Fitting a nanobody to a response regulator receiver protein

The target, a response regulator receiver protein from Pseudanabaena sp. PCC 7367, presented a strand and flanking helices where greasy and charged side chains lie close together. A binder had to cover the former without stranding the latter away from water. All structures and binding effects here were computed, not measured, and may be mistaken.

Target sequence: MINLPTLWKEECMTKKILIAEDKPDSLRLFRDILNGIGYLDLIEIDNGQAVFDQARQHKPDFIIMDIQLPGISGIDAIQQIKQDENLKNIPILATSAFCMEHDLKLIKNSGCDDFIAKPFNVADFIQVIKKWLEQDC

Starting nanobody: EVQLQESGGGLVQAGGSLRLSCAASGSDISLSRMGWYRQAPGKQREVVAVIGTVGSALYVDSVKGRFTISRDNAKNTVYLQMNSLKPEDTAVYYCNVVLRRYGGREEWGKGTLVTVSS

Predicted structure:
């Protein structure tokens, strides 16, 4: 007999997450963690140029954005999303592989809703996801 | 309406320490990224440190290893521990919150003066 998940987990498992990350190992890590806690509807993008159009097409509930994407910068993609009347309320988690001063200025000016520095603790990443996607669950 | 109140500024000798506090009232800040900024005389306000909702922190290079940003969501407060202070750290320090409920609007405190004497 298969146990059904709780009501709050079933609602949260319908959430759509867009992941903009060009490093295959980082993308696999995000996917594995998210699948492991029940988020299966993932849009995976490796190019900053495609992020805005994919967000418009899919209307995700959450965006994970590596600010160091090829093409346009992740910051430009965040700004495009935050300027769009239909997308601006989607929470955006920015990630950065560096703790350099220019990364801090970019994150400060981007309009992202939250951030987590790489390398990150898996438990902290799960906590961030749950804070943003399960507050109503 | 969110209001931010900084405290803990003052006069300190070089090499000393101060701890700044920023208490928020009027709204819960647990889902808000926050930061500390400073403005030295005759200069633009610059970012010092930012902190995410689960405590991930980023710092400008000039304060790394000396300053620590932290948050206590139960007290609706963000802190800046400043160690090994230098005269170049002299500035008015402001805390800032980004409020998701208001479209990501930034709110600022009124600032607290930190003076580091040589």
């Amino acid at each position: 007999m298969i146990n059904l998940p709780t009501l709050w987990k079933e609602e949260c498992m319908t959430k759509k997450i867009l992941i903009a990350e060009d490093k295959p190992d980082s993308l696999r890590l995000f996917r594995d963690i998210l699948n492991g806690i029940g988020y299966l509807d993932l849009i995976e993008i490796d190019n900053g140029q495609a992020v805005f159009d994919q967000a418009r097409q899919h209307k995700p509930d959450f965006i994970i954005m590596d600010i160091q994407l090829p093409g346009i910068s992740g910051i430009d993609a965040i700004q495009q999303i935050k300027q769009d009347e239909n997308l601006k309320n989607i929470p955006i988690l920015a990630t950065s592989a560096f703790c350099m001063e220019h990364d801090l200025k970019l994150i400060k000016n981007s309009g992202c809703d939250d951030f987590i520095a790489k390398p990150f603790n898996v438990a902290d990443f799960i906590q961030v996801i749950k804070k943003w996607l399960e507050q109503d669950c | 309406e969110v209001q931010l109140q900084e405290s803990g500024g003052g006069l300190v000798q070089a090499g000393g320490s101060l701890r700044l506090s920023c208490a928020a009232s009027g709204s819960d800040i647990s889902l808000s990224r926050m930061g500390w900024y400073r403005q030295a005389p005759g200069k633009q306000r610059e970012v010092v440190a930012v902190i995410g909702t689960v405590g991930s922190a980023l710092y400008v290079d000039s304060v790394k290893g000396r300053f620590t940003i932290s948050r206590d969501n139960a007290k609706n407060t963000v802190y800046l521990q400043m160690n090994s202070l230098k005269p170049e750290d002299t500035a008015v320090y402001y805390c800032n919150v980004v409020l998701r409920r208001y479209g990501g609007r930034e709110e600022w405190g009124k600032g607290t003066l930190v003076t580091v004497s040589s």

Numbering runs sequentially along each chain, not by an antibody scheme. Residues belong to the nanobody unless assigned to the target, and CDR1 to CDR3 are its binding loops.

Trial 1 made Gly35Leu/Gly52Ser/Arg100Asn. Gly35 in CDR1 had no lasting contact, and Gly52 in CDR2 grazed target Asp114 and Phe115. Arg100 in CDR3 formed a salt bridge with target Asp113 and touched the target's Asn89, Pro91 and Trp132. For this variant, the predicted strength of binding shrank. It could not be placed reliably, leaving the cause unclear.

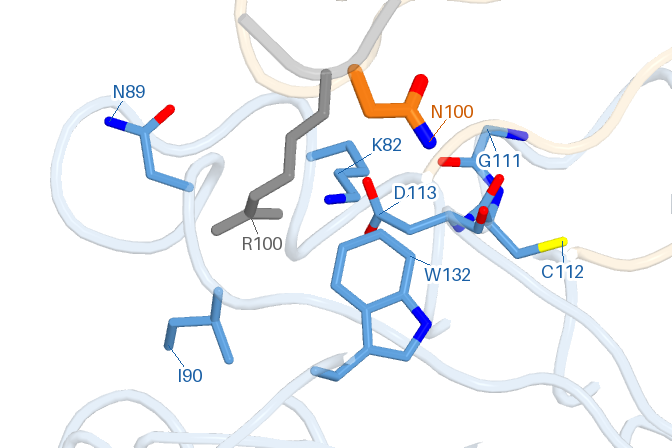
Arg100Asn laid onto the earlier pose near target Asn89, Asp113 and Trp132, with old side chains gray, new ones orange and target residues blue. Only one of the repeated predictions is pictured each time, with dashes for its possible hydrogen bonds; some don't hold up in repeat predictions, and the text doesn't count them.

Trial 2 made Leu31Gly/Arg100Glu. Leu31 in CDR1 lay against target Lys131, and Arg100 paired with target Asp113. The mutant was expected to bind far less avidly than the running best, still the starting design. No dependable pose emerged, but glycine probably gave up packing while glutamate brought negative charge toward an aspartate.

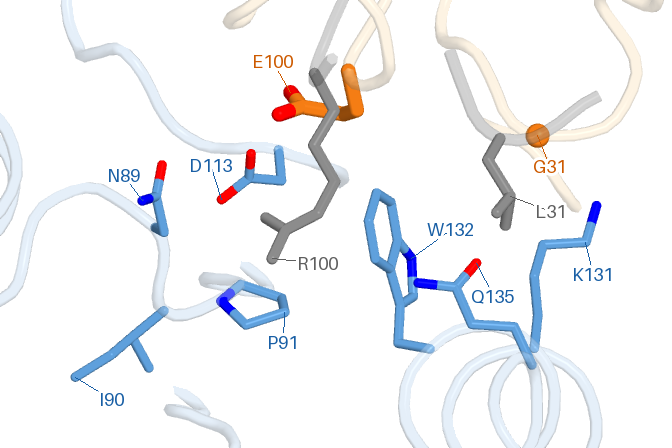
Leu31Gly/Arg100Glu with target Asp113, Lys131 and Trp132.

Trial 3 made Ser56Val/Ala57Ser in CDR2. Ser56 touched target Ile116 and hydrogen-bonded to the backbone of target Ala117, while Ala57 brushed target Phe115. The variant was predicted to leave the nanobody less able to bind. Its placement was uncertain, though valine's lack of a hydroxyl for that bond may have mattered.

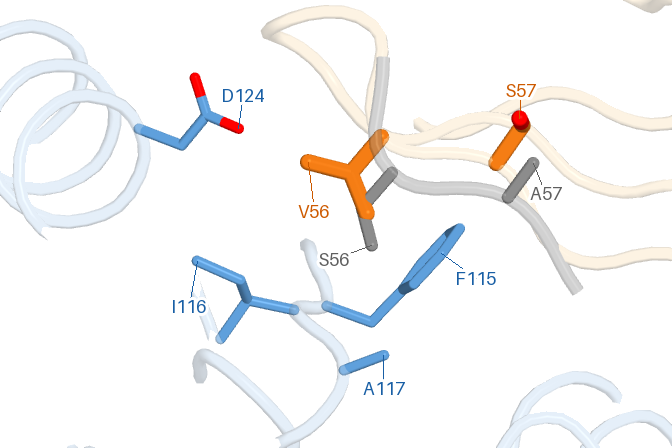
Ser56Val/Ala57Ser with target Phe115, Ile116 and Ala117.

Trial 4 made Arg33Leu/Val54Ile/Arg100Asn. Arg33 in CDR1 touched target Cys112 and Asp113, bonding to the cysteine's backbone. Val54 in CDR2 met target Gln127, Val128 and Lys131, and Arg100 held its salt bridge. The variant was predicted to bind better and became the running best. Leu33 spread over target Lys108 and Cys112 through Phe115, Ile54 met target Asp124, Gln127 and Val128, and Asn100 bonded to the backbone of target Cys112. Broader nonpolar packing may have repaid the lost salt bridge, though no one mutation could be credited.

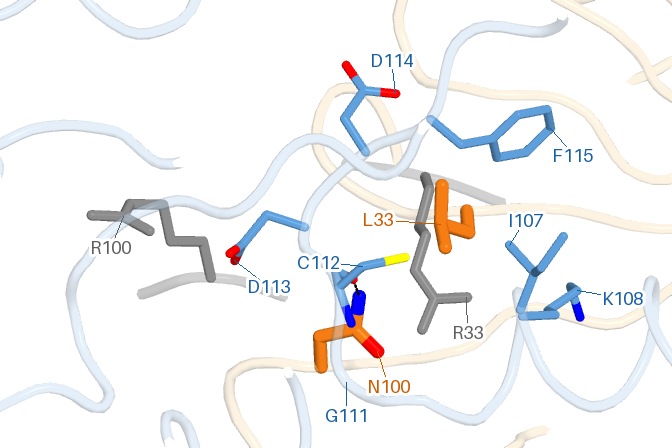
Arg33Leu/Arg100Asn with target Lys108 and Gly111 through Phe115.

Trial 5 made Val50Trp/Leu58Tyr in CDR2. Both original residues rested on target Phe115, with Val50 also reaching target Lys108, and Leu58 target Leu104 and Ala117. With these mutations, the modelled hold on the target loosened sharply. No convincing arrangement was found; perhaps the rings overfilled a space already well packed.

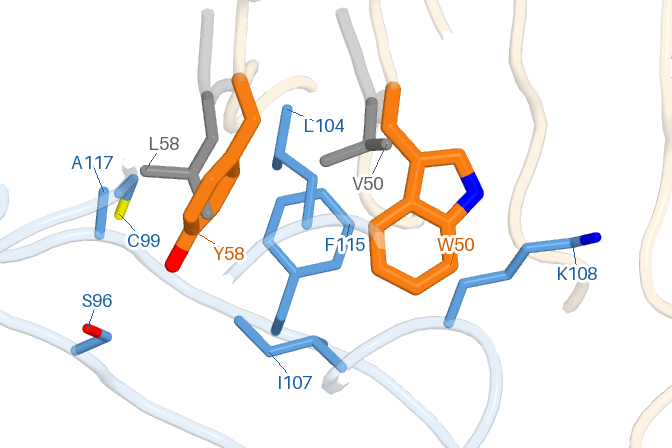
Val50Trp/Leu58Tyr with target Leu104, Lys108 and Phe115.

Trial 6 made Leu99Ser/Gly104Arg in CDR3, where neither original residue touched the target consistently. For this variant, the computed strength of binding grew greatly, and it became the running best. Ser99 made no stable contact, and Arg104 only skimmed target Lys108 and Asn109. Their neighbors, however, engaged: Asn100 bonded to the backbone of target Gly111, the Arg101 backbone bonded to target Asp113, and Tyr102 settled against target Asn89. The benefit therefore seemed indirect, perhaps a better loop shape.

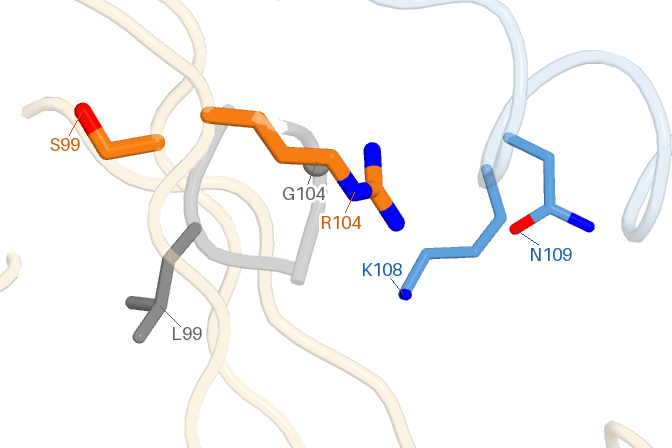
Leu99Ser/Gly104Arg with target Lys108 and Asn109.

Trial 7 made Asn100Ser/Arg104Gly. Asn100 bonded to the backbones of target Gly111 and Cys112, while Arg104 lightly touched target Lys108 and Asn109. The mutant was expected to bind less avidly than the running best. Neither replacement kept a contact, Tyr102 let go, and Arg101 shifted from target Asp113 to target Asn89 and Trp132. Serine may have been too short, or glycine may have loosened the loop.

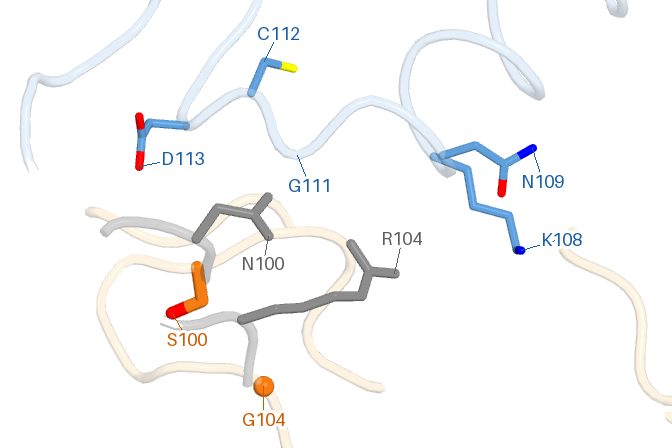
Asn100Ser/Arg104Gly with target Lys108, Asn109, Gly111 and Cys112.

Trial 8 made Gly52Arg/Ile54Leu. Gly52 sat close to target Asp114 and Phe115, and Ile54 rested on the target helix bearing Asp124, Gln127 and Val128. The variant was predicted to leave the nanobody much less able to bind. Without a trustworthy pose, crowding of arginine against the strand was only a plausible explanation, and leucine's different branching could also have contributed.

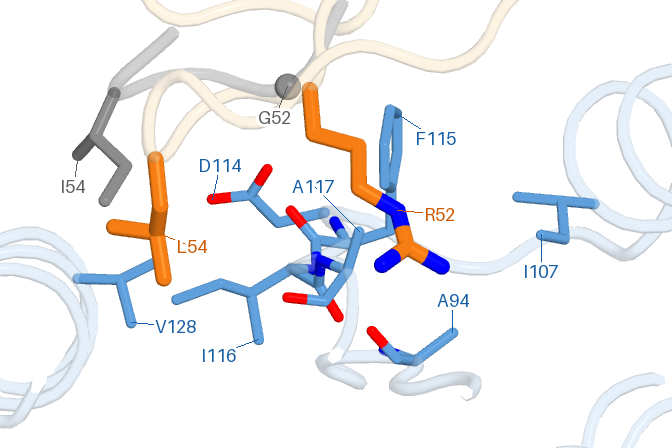
Gly52Arg/Ile54Leu laid onto the earlier pose near target Asp114, Phe115 and Val128.

Trial 9 made Ile54Ser/Ser56Trp. Ile54 covered that same helix, and Ser56 touched target Ile116 and bonded to the backbone of target Ala117. The variant was expected to bind far worse. Ser54 scarcely reached target Val128 and Lys131, while Trp56 lay on target Ile116 and Phe120 without the hydrogen bond. The new aromatic contact apparently could not offset those losses.

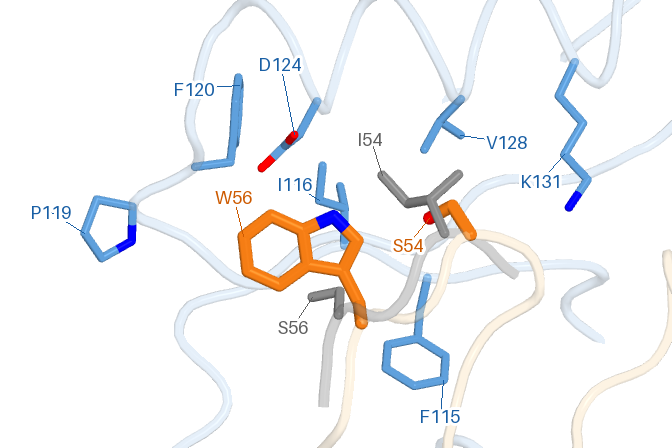
Ile54Ser/Ser56Trp with target Ile116, Phe120, Val128 and Lys131.

Trial 10 made Gly52Ser/Arg104Gly. Gly52 had only glancing contact with target Asp114 and Phe115, as did Arg104 with target Lys108 and Asn109. With these mutations, the predicted hold loosened. Ser52 pressed on target Phe115, but Gly104 made no contact, and the interactions that Asn100, Arg101 and Tyr102 had gained in trial 6 disappeared. The overlap with trial 7 suggested that Arg104 helped position CDR3.

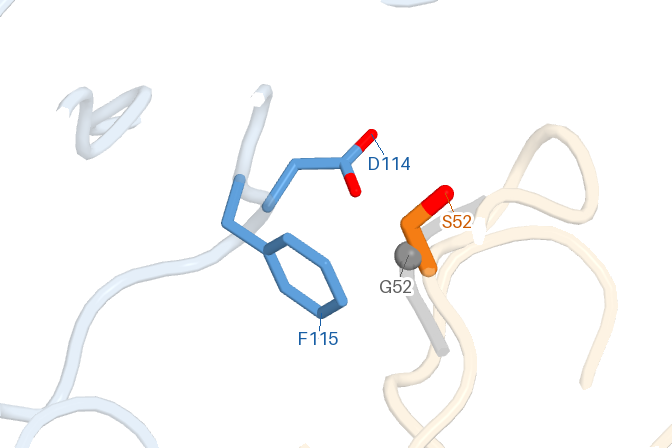
Gly52Ser with target Asp114 and Phe115.

Trial 11 made Leu33Arg/Ile54Ser. Leu33 lay along target Cys112 through Phe115, and Ile54 against target Asp124, Gln127 and Val128. For this variant, the expected strength of binding shrank steeply. Its position on the target was unresolved, but trading both hydrophobic side chains for polar ones likely weakened packing on strand and helix together.

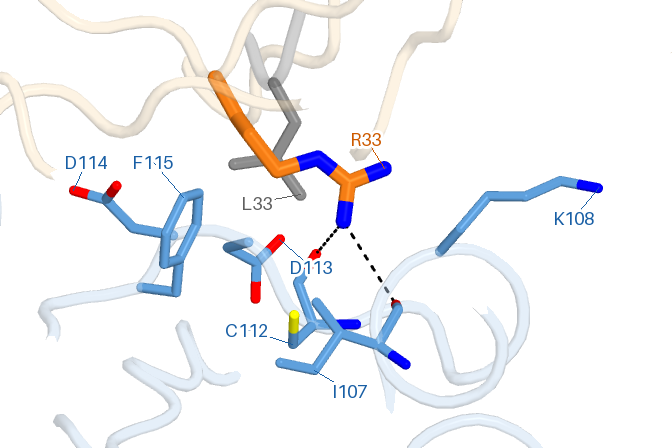
Leu33Arg with target Cys112, Asp113, Asp114 and Phe115.

Trial 12 made Arg104Leu/Glu106Phe in CDR3. Arg104 brushed target Lys108 and Asn109, and Glu106 had no regular partner. The mutant was predicted to bind far less avidly than the running best. Leu104 grazed target Asn109 and Gly111, and Phe106 leaned on target Asn109. Asn100 lost its bond to target Cys112, and Arg101 and Tyr102 disengaged. Greasy groups seemed poorly suited to this polar edge, and removing Arg104 again coincided with lost loop contacts.

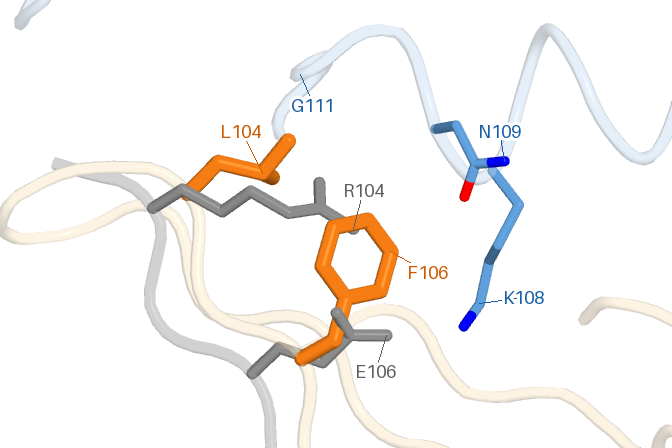
Arg104Leu/Glu106Phe with target Lys108, Asn109 and Gly111.

Trial 13 made Thr53Ile/Arg101Val. Thr53 in CDR2 bonded to target Asp114 through both side chain and backbone, and to target Lys131 through its backbone. The Arg101 backbone bonded to target Asp113. The variant was expected to leave the nanobody much less able to bind. Ile53 added packing on target Trp132 but, of its hydrogen bonds, kept only the backbone one to target Asp114. Val101 lost contact, and Ser56 lost its bond to target Ala117. Covering an aspartate while withdrawing its hydroxyl partner may have been costly.

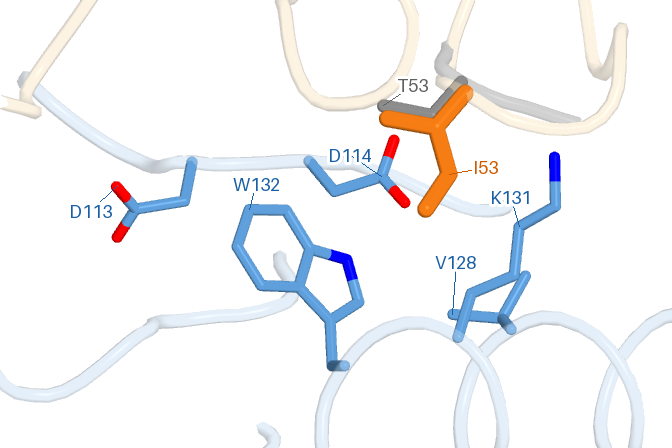
Thr53Ile with target Asp114, Lys131 and Trp132.

Trial 14 made Gly35Leu/Glu106Ser, changing residues that had no persistent target contact. The variant was predicted to bind better and became the running best. Leu35 and framework Val47 now met target Lys108, Val50 reached target Leu104, and Ser56 touched target Phe115, although Ser30 and Asn96 lost hydrogen bonds. Ser106 stayed clear. Leucine may have filled a gap beside the lysine's hydrocarbon stem, but removing the glutamate could also have helped. Gly35Leu and Arg100Asn had both appeared in trial 1, showing why a combination's fate cannot be assigned to each member.

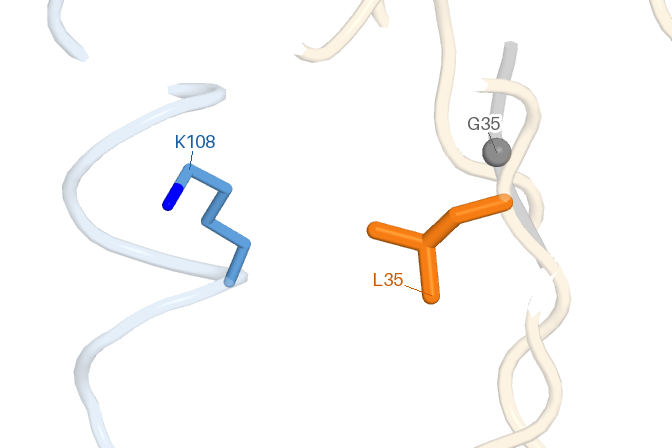
Gly35Leu with target Lys108.

Trial 15 made Leu58Trp/Arg101His. Leu58 nestled against target Leu104 and Phe115, while Arg101 by now had no sustained contact. With these mutations, the computed hold loosened greatly. No reliable pose was obtained, but, as in trial 5, an aromatic ring at position 58 may have been too bulky.

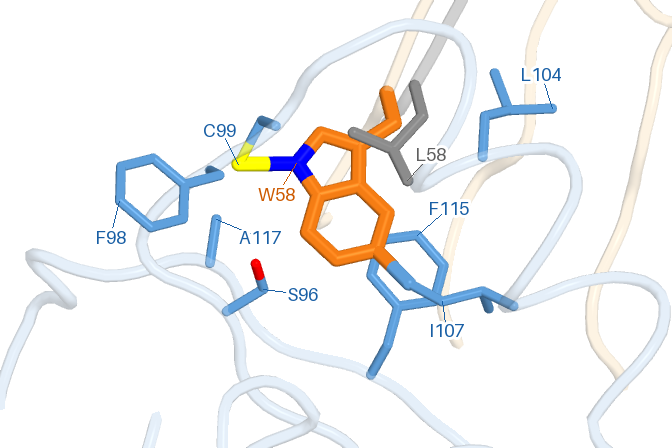
Leu58Trp with target Cys99, Leu104 and Phe115.

The best design overall came from trial 14 and carried Arg33Leu/Gly35Leu/Val54Ile/Leu99Ser/Arg100Asn/Gly104Arg/Glu106Ser. It was predicted to bind far better than the start, with a confidently modelled interface.

Final nanobody: EVQLQESGGGLVQAGGSLRLSCAASGSDISLSLMLWYRQAPGKQREVVAVIGTIGSALYVDSVKGRFTISRDNAKNTVYLQMNSLKPEDTAVYYCNVVSNRYGRRSEWGKGTLVTVSS

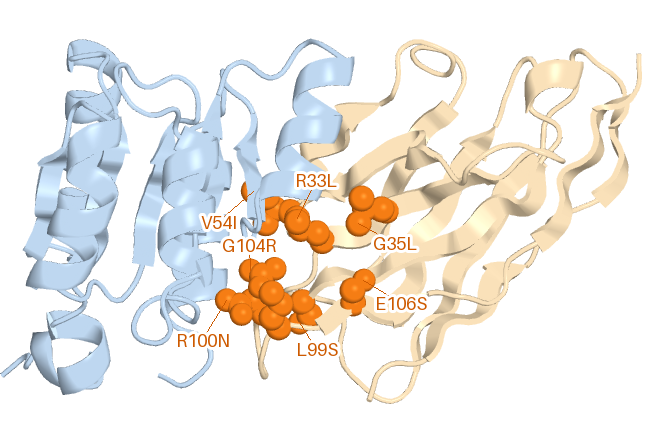
The final complex, with the target pale blue, the nanobody pale orange and side chains differing from the start as orange spheres.

The predictions favored moderately sized aliphatic side chains across the target's strand and helices: Leu33 on target Asp113 through Phe115, Val50 and Leu58 on target Leu104 and Phe115, and Leu35 and Val47 on target Lys108. Ile54 covered target Asp124, Gln127 and Val128, and Leu31 met target Lys131, Trp132 and Gln135. Among these sat a hydrogen-bonding anchor, Thr53 on target Asp114, with small residues preferred at 52 and 56. In CDR3 the predictions favored Ser99, Asn100 and Arg104, possibly for loop shape, since that loop was not among the final model's main contacts.

Because no mutation was tested alone, the warnings remain inferences. The predictions argued against aromatic bulk at 50, 56 and 58, arginine at 33 or 52, serine at 54, glutamate at 100, hydrophobic replacements at 104 and 106, and giving up the hydroxyls at 53 and 56.